# A minibinder along the strands of a Bacteroides PCMD domain

A phenylalanine in one of the target's loops marked this site, with a binder phenylalanine and a binder lysine resting against it. The target was a PCMD domain-containing protein from Bacteroides. All structures and all shifts in binding described here were computed, and none was checked by experiment.

Target sequence: MFYYCNCKSLYRTHVKLLKGVYKYKAGTNYIDGSVKPAQEGLNIIDECSIAAVLYEAKDAAGKDVTLTGVDINTSEYRVAEARLKDGTDKDEWTTFELAFEYLPEKSYDSTKEYKLAIICSSSKEGDKFKGAANSTLIVDELEVIGE

Starting minibinder, 65 residues: MKKILFQNSNEKFYSIIIQKNSEKSKEIFDKDTEIYVFDSGTKKFIKAKSWEFVDGELKLKLEDQ

Co-folded model of the target and the binder:
């Protein structure tokens, strides 16, 4: 029986899939809160967002990197993502199996440490202050599959 | 069962970031996992003070701002 007892900060999980099940129902009053006063009743059907982002855990100086909602979609430390392409209504439990895809000029580096962020939103433009009241997302059985 | 429910209010849109900070476990929800919530009303990502599953549903306690 072989075991490995000394890992020098190497992240060994090579992520492949984000899996789970979900239901979604868009609300009926789409609001653009990015303007003053907020515009309501827009003729837009809301959508959910489900994604995962793999990113480097350390900067060049070895200092810890933690991405937040401010930089999770833009940071240079991101290397791969898995993202739901169709966030429209799902009245029944719907399986998702989302492949991680490496970003341009990025690849897995076995000498680096990584972190994983999973992002779920009932309104895909919610961070831009846009979405429908009462939009409802339910996610269950979240799983990340690696090698 | 580890269910997560998100429902917008009339004026607030929510999203969640589940941050897995450790390679020591393959579980998404382990002791080193951090959870952040975006509340469009406050326009801030707020780190949850704690989280737990109660009857299979995720419950958060948010830090005061």
């Amino acid at each position: 029986m072989f075991y490995y007892c000394n890992c020098k900060s190497l992240y060994r999980t090579h992520v492949k899939l984000l899996k789970g099940v979900y239901k979604y129902k868009a609300g009926t009053n789409y609001i653009d809160g990015s303007v003053k006063p907020a515009q309501e009743g827009l003729n837009i059907i809301d959508e959910c967002s489900i994604a995962a982002v793999l990113y480097e855990a350390k900067d060049a100086a070895g200092k810890d990197v933690t991405l937040t909602g401010v930089d999770i979609n833009t940071s240079e430390y991101r290397v791969a993502e898995a993202r739901l392409k169709d966030g429209t209504d799902k009245d029944e439990w719907t399986t998702f199996e989302l492949a991680f895809e490496y970003l341009p000029e990025k690849s897995y580096d076995s000498t680096k440490e990584y972190k994983l962020a999973i992002i779920c939103s009932s309104s895909k433009e919610g961070d831009k202050f846009k979405g429908a009241a009462n939009s409802t997302l339910i996610v269950d059985e979240l799983e990340v599959i690696g090698e | 069962m580890k269910k997560i429910l998100f429902q917008n209010s009339n004026e607030k849109f929510y999203s969640i970031i589940i941050q897995k900070n450790s390679e020591k476990s393959k579980e998404i929800f382990d002791k080193d996992t951090e959870i952040y919530v975006f509340d469009s009303g406050t326009k801030k990502f707020i780190k949850a003070k704690s989280w737990e599953f109660v009857d299979g549903e995720l419950k958060l306690k948010l830090e005061d701002q």

Binder strand 1 paired with the backbone of target L137 and V139, and strand 2 with that of target L116, I118 and C120. Between these strands, binder F13 lay against the loop carrying that phenylalanine, target F129. Each variant was made from the template, meaning the best design up to that point, and all mutations were in the binder.

## The paired strands and their surroundings

N8H/F38Y came out behind the starting template in the prediction. Binder N8 had hydrogen-bonded to target S122 and S123 and to the backbone of A132, N134 and S135. Histidine lost the bonds to S122 and S135, while binder Y38 left target D127 and only grazed V70. The histidine ring may have fitted the polar loop less well than a small amide, but either mutation could have been responsible.

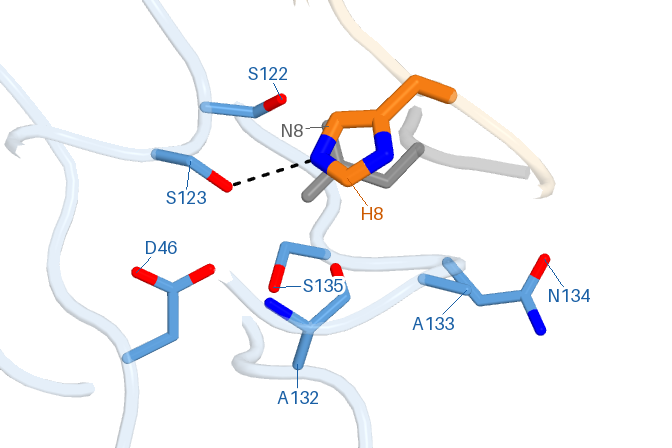
Binder N8H, old side chain in gray and new in orange, with target residues including S122, S123 and S135 in blue. In every panel, a dashed line is a polar contact in that particular model; the text counts only contacts that most of the models share.

With I4Y, predicted binding was reduced. Tyrosine kept the backbone bond to target V139 and added packing against V139 and L142. Elsewhere, binder M1, Y14 and I16 lost interactions with target D140, S122 and C120, respectively, suggesting that making room for the ring disturbed the wider fit.

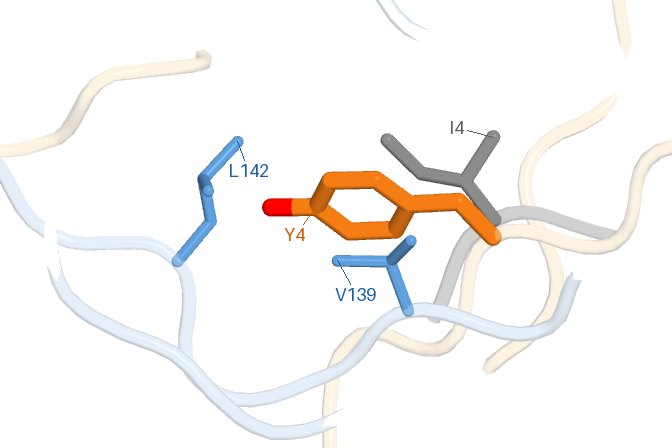
Binder I4Y beside target V139 and L142.

I16V was predicted to be tolerated, with no gain to justify a new template. The shorter side chain stopped packing against target C120, and binder Q19 stopped packing against target Y55. The backbone bond to C120 survived and probably mattered more than the missing methyl group.

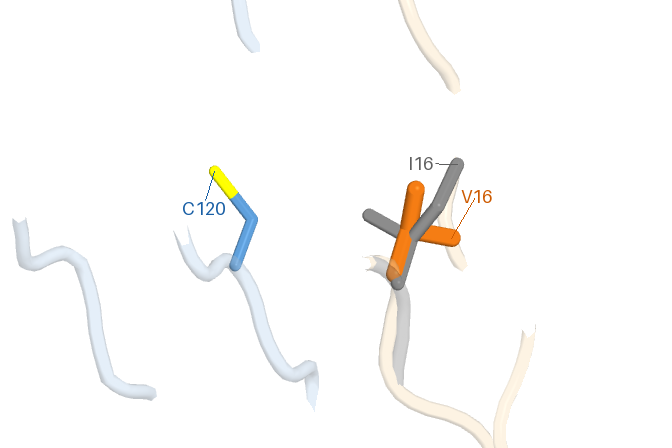
Binder I16V beside target C120.

The modelled interface deteriorated with N8Y/I16L. Tyrosine lay against target A133 and S135 but gave up the hydrogen bonds to S122, S123, A132 and N134. Binder L16 kept only its backbone bond to target C120, just as the tolerated valine had, so position 8 was the likelier cause.

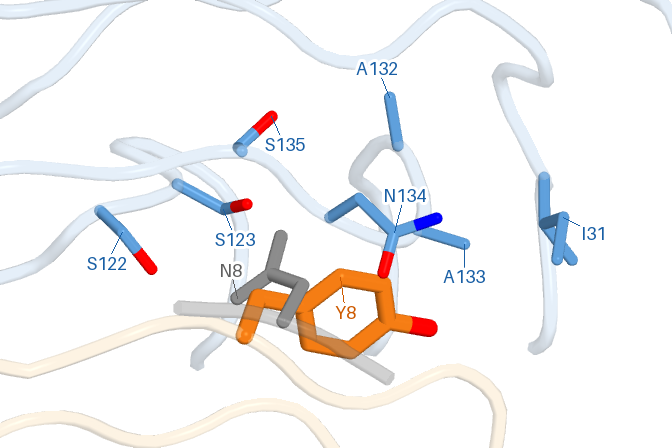
Binder N8Y among target S122, S123 and A132 to S135.

I4R/K20M was predicted to be severely damaging. In the template, binder I4 and K20 had paired with the backbone of target V139 and L116, respectively. The variant could not be placed reliably on the target, leaving no trustworthy contacts to explain the loss or to divide it between the mutations.

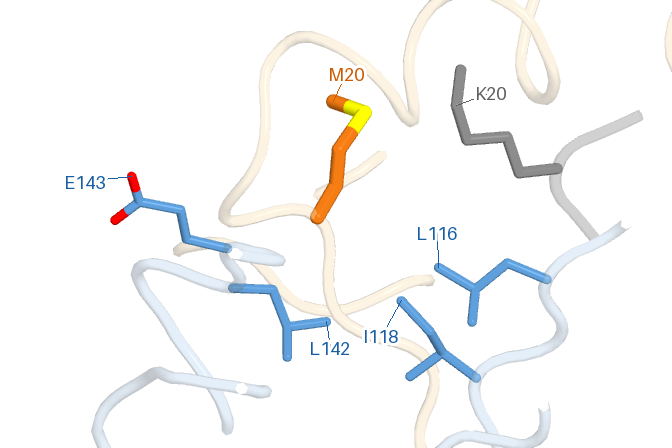
Binder K20M, with the variant laid onto the template's pose, near target L116, I118, L142 and E143.

S15L/I17M left predicted binding essentially unchanged and was not kept. Leucine touched target S121 as serine had, while the longer, flexible methionine reached beyond target I119 to T68, I72 and A117. Binder E23 gained a hydrogen bond to the backbone of target Y114, and binder Y14 lost one to target S122. Broader packing thus brought no clear benefit.

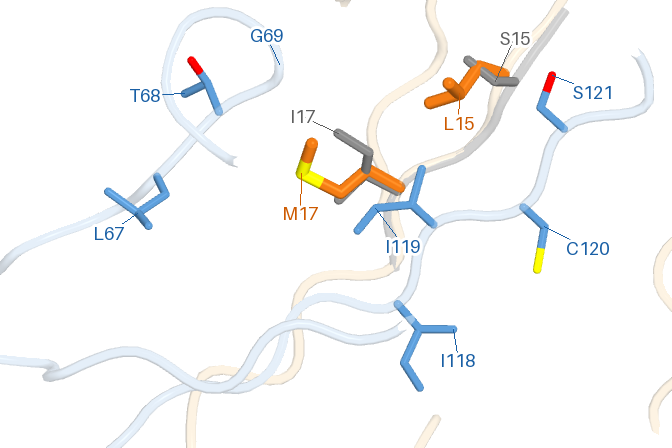
Binder I17M and S15L near target T68, I119 and S121.

N10D/F45R also came out about level in the prediction, and the template stayed. Binder position 10 remained peripheral, and arginine at 45 leaned on target T68 where phenylalanine had met G69. Binder N8 and Y14 lost hydrogen bonds to target S122, but the backbone of binder F6 gained one, perhaps compensating.

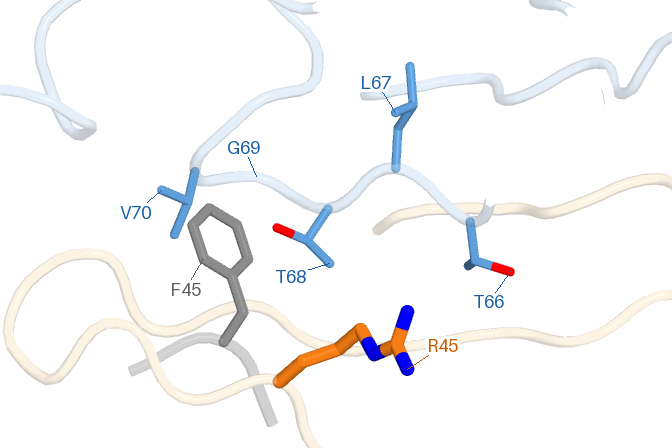
Binder F45R beside target T66 to V70.

## The end of strand 2 and the flanking contacts

E23K was predicted to be neutral and was not adopted. Glutamate had rested against target Y11, whereas lysine only skimmed target E113, and binder Q19 lost its packing on target Y55. Tolerance of a charge reversal suggested that this loop side chain contributed little in the starting design.

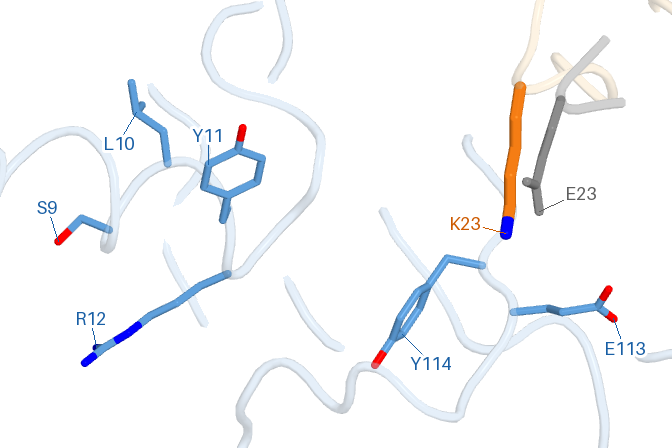
Binder E23K near target Y11, R12, E113 and Y114.

The modelled interface improved with K20Y/K26N, which became the template. Tyrosine kept both the backbone bond and the packing that lysine had made with target L116. Binder position 26 lost a faint contact with target T13, and binder I16 stopped packing on target C120. An aromatic ring plausibly suited the nonpolar L116, but the contacts did not explain the gain or assign it to either mutation.

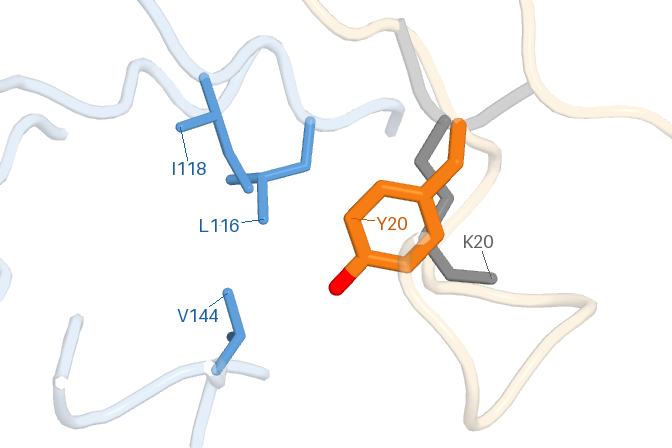
Binder K20Y near target L116, I118 and V144.

Against this template, L5R/F45Y left predicted binding about the same and was set aside. Arginine packed on target I138 as leucine had, presumably through its aliphatic stem, and tyrosine preserved the contacts with target T68 and G69. Binder Q7 picked up target N134, while binder M1 left target D140. Both mutated positions seemed able to accept a polar tip.

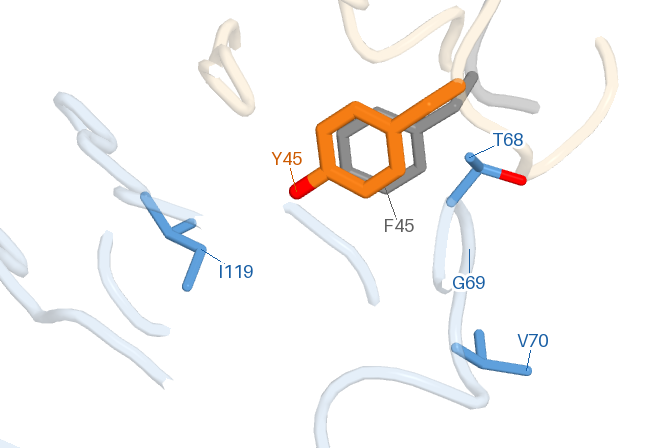
Binder F45Y near target T68, G69, V70 and I119.

I17T/N21D was predicted to be damaging. Binder I17 had packed against target T68 and I119, but the smaller, polar threonine hardly reached the target strand. Binder N21 had hydrogen-bonded to target E113, and aspartate lost that bond, possibly through repulsion between the acids. Binder S15 also lost a hydrogen bond to target S121. Either mutation offered a plausible cause.

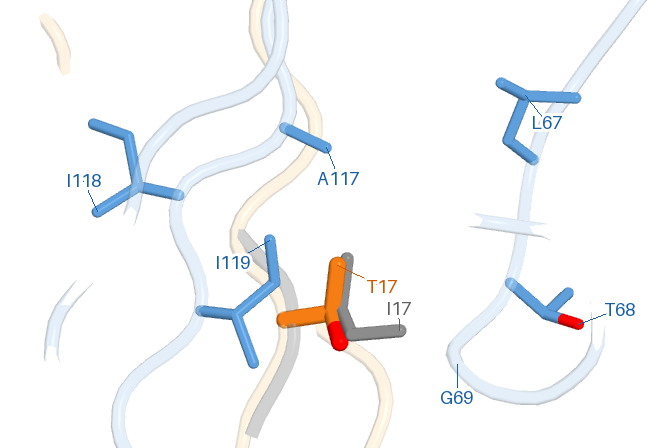
Binder I17T near target T68, A117, I118 and I119.

Q19I/S40P came out ahead in the prediction and was carried forward. Isoleucine retained packing on target A117, although it shed glutamine's hydrogen bonds to target Y55 and the L67 backbone. Proline met target F129, where serine had made no lasting contact, and binder F13 gained target S123. Nonpolar packing may have outweighed the lost bonds, though neither mutation was tested alone.

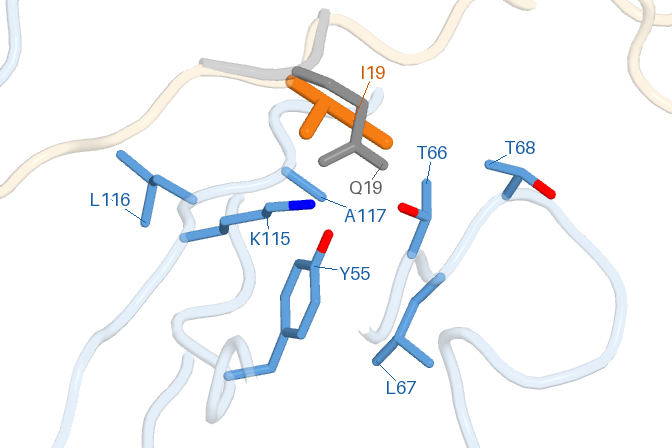
Binder Q19I near target Y55, T66, L67 and A117.

## The strands and their adjoining loops

Predicted binding was sharply reduced by N8Q/E23P. Glutamine, just a methylene longer than asparagine, lost the hydrogen-bond network and kept only packing on target A133. In this template binder E23 had formed a salt bridge with target R12 and lain against E113 and Y114, all of which proline gave up. The binder shifted, and its Y20 lost the backbone bond to target L116. Both mutations could have contributed.

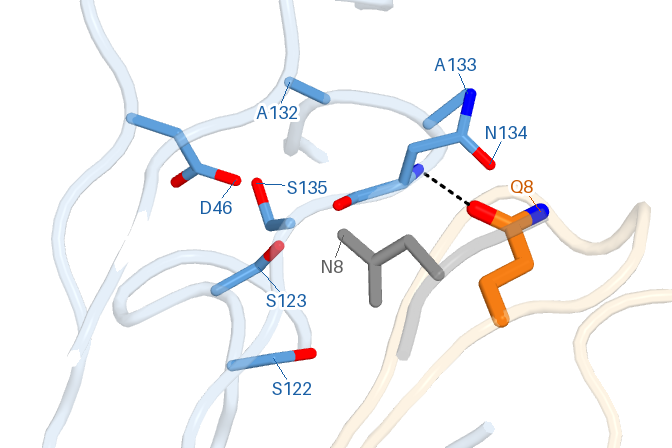
Binder N8Q among target S122, S123 and A132 to S135.

I4V/K24G fell far behind in the prediction. Valine preserved the backbone bond to target V139, and position 24 merely exchanged a glancing contact with target E113 for one with S9. Binder N21 lost its bond to target E113, and binder F13 traded target S123 for I31. These modest changes hardly explained so large a drop, though glycine may have loosened the loop.

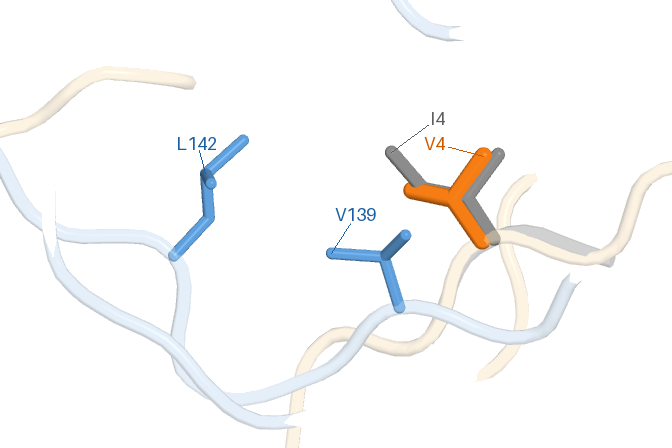
Binder I4V beside target V139 and L142.

The reversion Y20K was predicted to be strongly damaging. The binder moved, and position 20 left target L116 to pair with V139 and pack on D140. This single mutation showed that the current template depended on tyrosine. Lysine had held the original pairing in the starting design, so its effect apparently varied with the rest of the sequence.

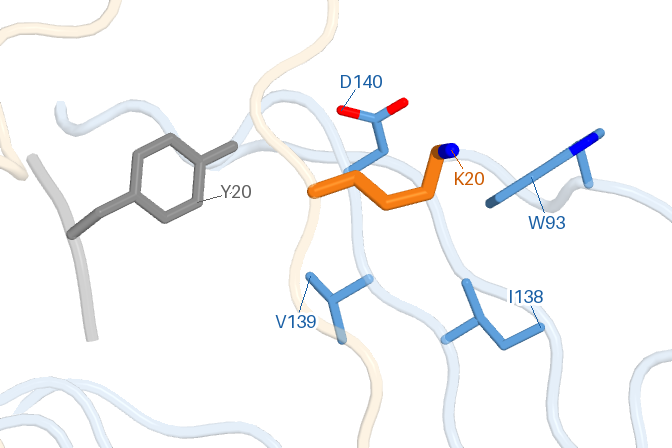
Binder Y20K, with the old binder laid onto the new pose, near target W93, I138, V139 and D140.

S22P was predicted to be advantageous and joined the template. Serine had only brushed target L54, Y114, K115 and L116, whereas proline settled against T13, V15, K115 and L116. Its nonpolar ring probably filled this patch better, and may also have stiffened the loop leaving strand 2.

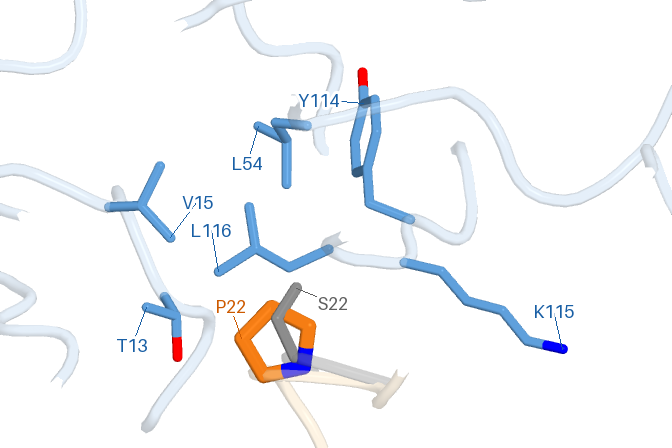
Binder S22P among target T13, V15, K115 and L116.

With Y14N/P22E, the modelled interface deteriorated greatly. Asparagine kept the hydrogen bonds from the binder backbone to target S121 and S122, but glutamate retained only target V15 among proline's partners. Binder N8, F13 and I17 lost packing on target N134, S123 and A117, respectively. Losing proline probably hurt, although a structural role for the Y14 ring could not be excluded.

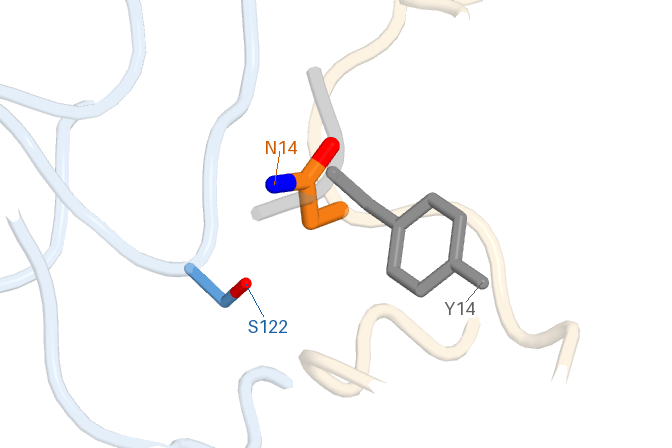
Binder Y14N beside target S122.

## The whole interface

The best design carried Q19I/K20Y/S22P/K26N/S40P. Its predicted binding was greatly improved over the start, and its interface was modelled with confidence.

Final sequence: MKKILFQNSNEKFYSIIIIYNPEKSNEIFDKDTEIYVFDPGTKKFIKAKSWEFVDGELKLKLEDQ

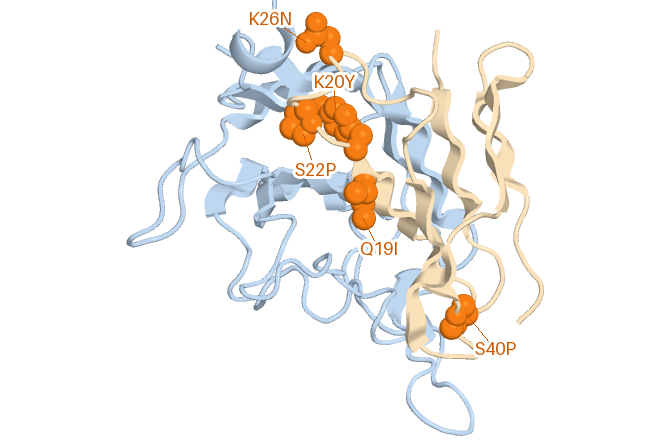
The final complex, with the target pale blue, the binder pale orange and side chains that differ from the start as orange spheres.

The predictions favored a binder built on backbone pairing, with its I4 and F6 along target V139 and L137, and its I16, I18 and Y20 along target C120, I118 and L116. A short amide at binder position 8 suited the polar region around target S122, S123 and A132. Binder F13, F38, P40 and K43 gathered around target F129, while binder I28 covered target I118, L142 and V144.

The clearest predicted preferences were for tyrosine at binder position 20 and proline at 22, both against target L116. Support for a sizeable hydrophobic residue at 17, isoleucine at 19 and proline at 40 came only from paired mutations. Binder positions 5, 10, 15, 16 and 45 tolerated some change.

The predictions argued against tyrosine at binder position 4 and a return to lysine at 20. With less certainty, because those mutations came in pairs, they also disfavored other replacements of I4, larger residues at 8, asparagine at 14, threonine at 17, acids at 21 or 22, proline at 23 and glycine at 24. Overall, they favored preserving the strand pairing and the N8 hydrogen bonds while fitting nonpolar rings around the end of strand 2.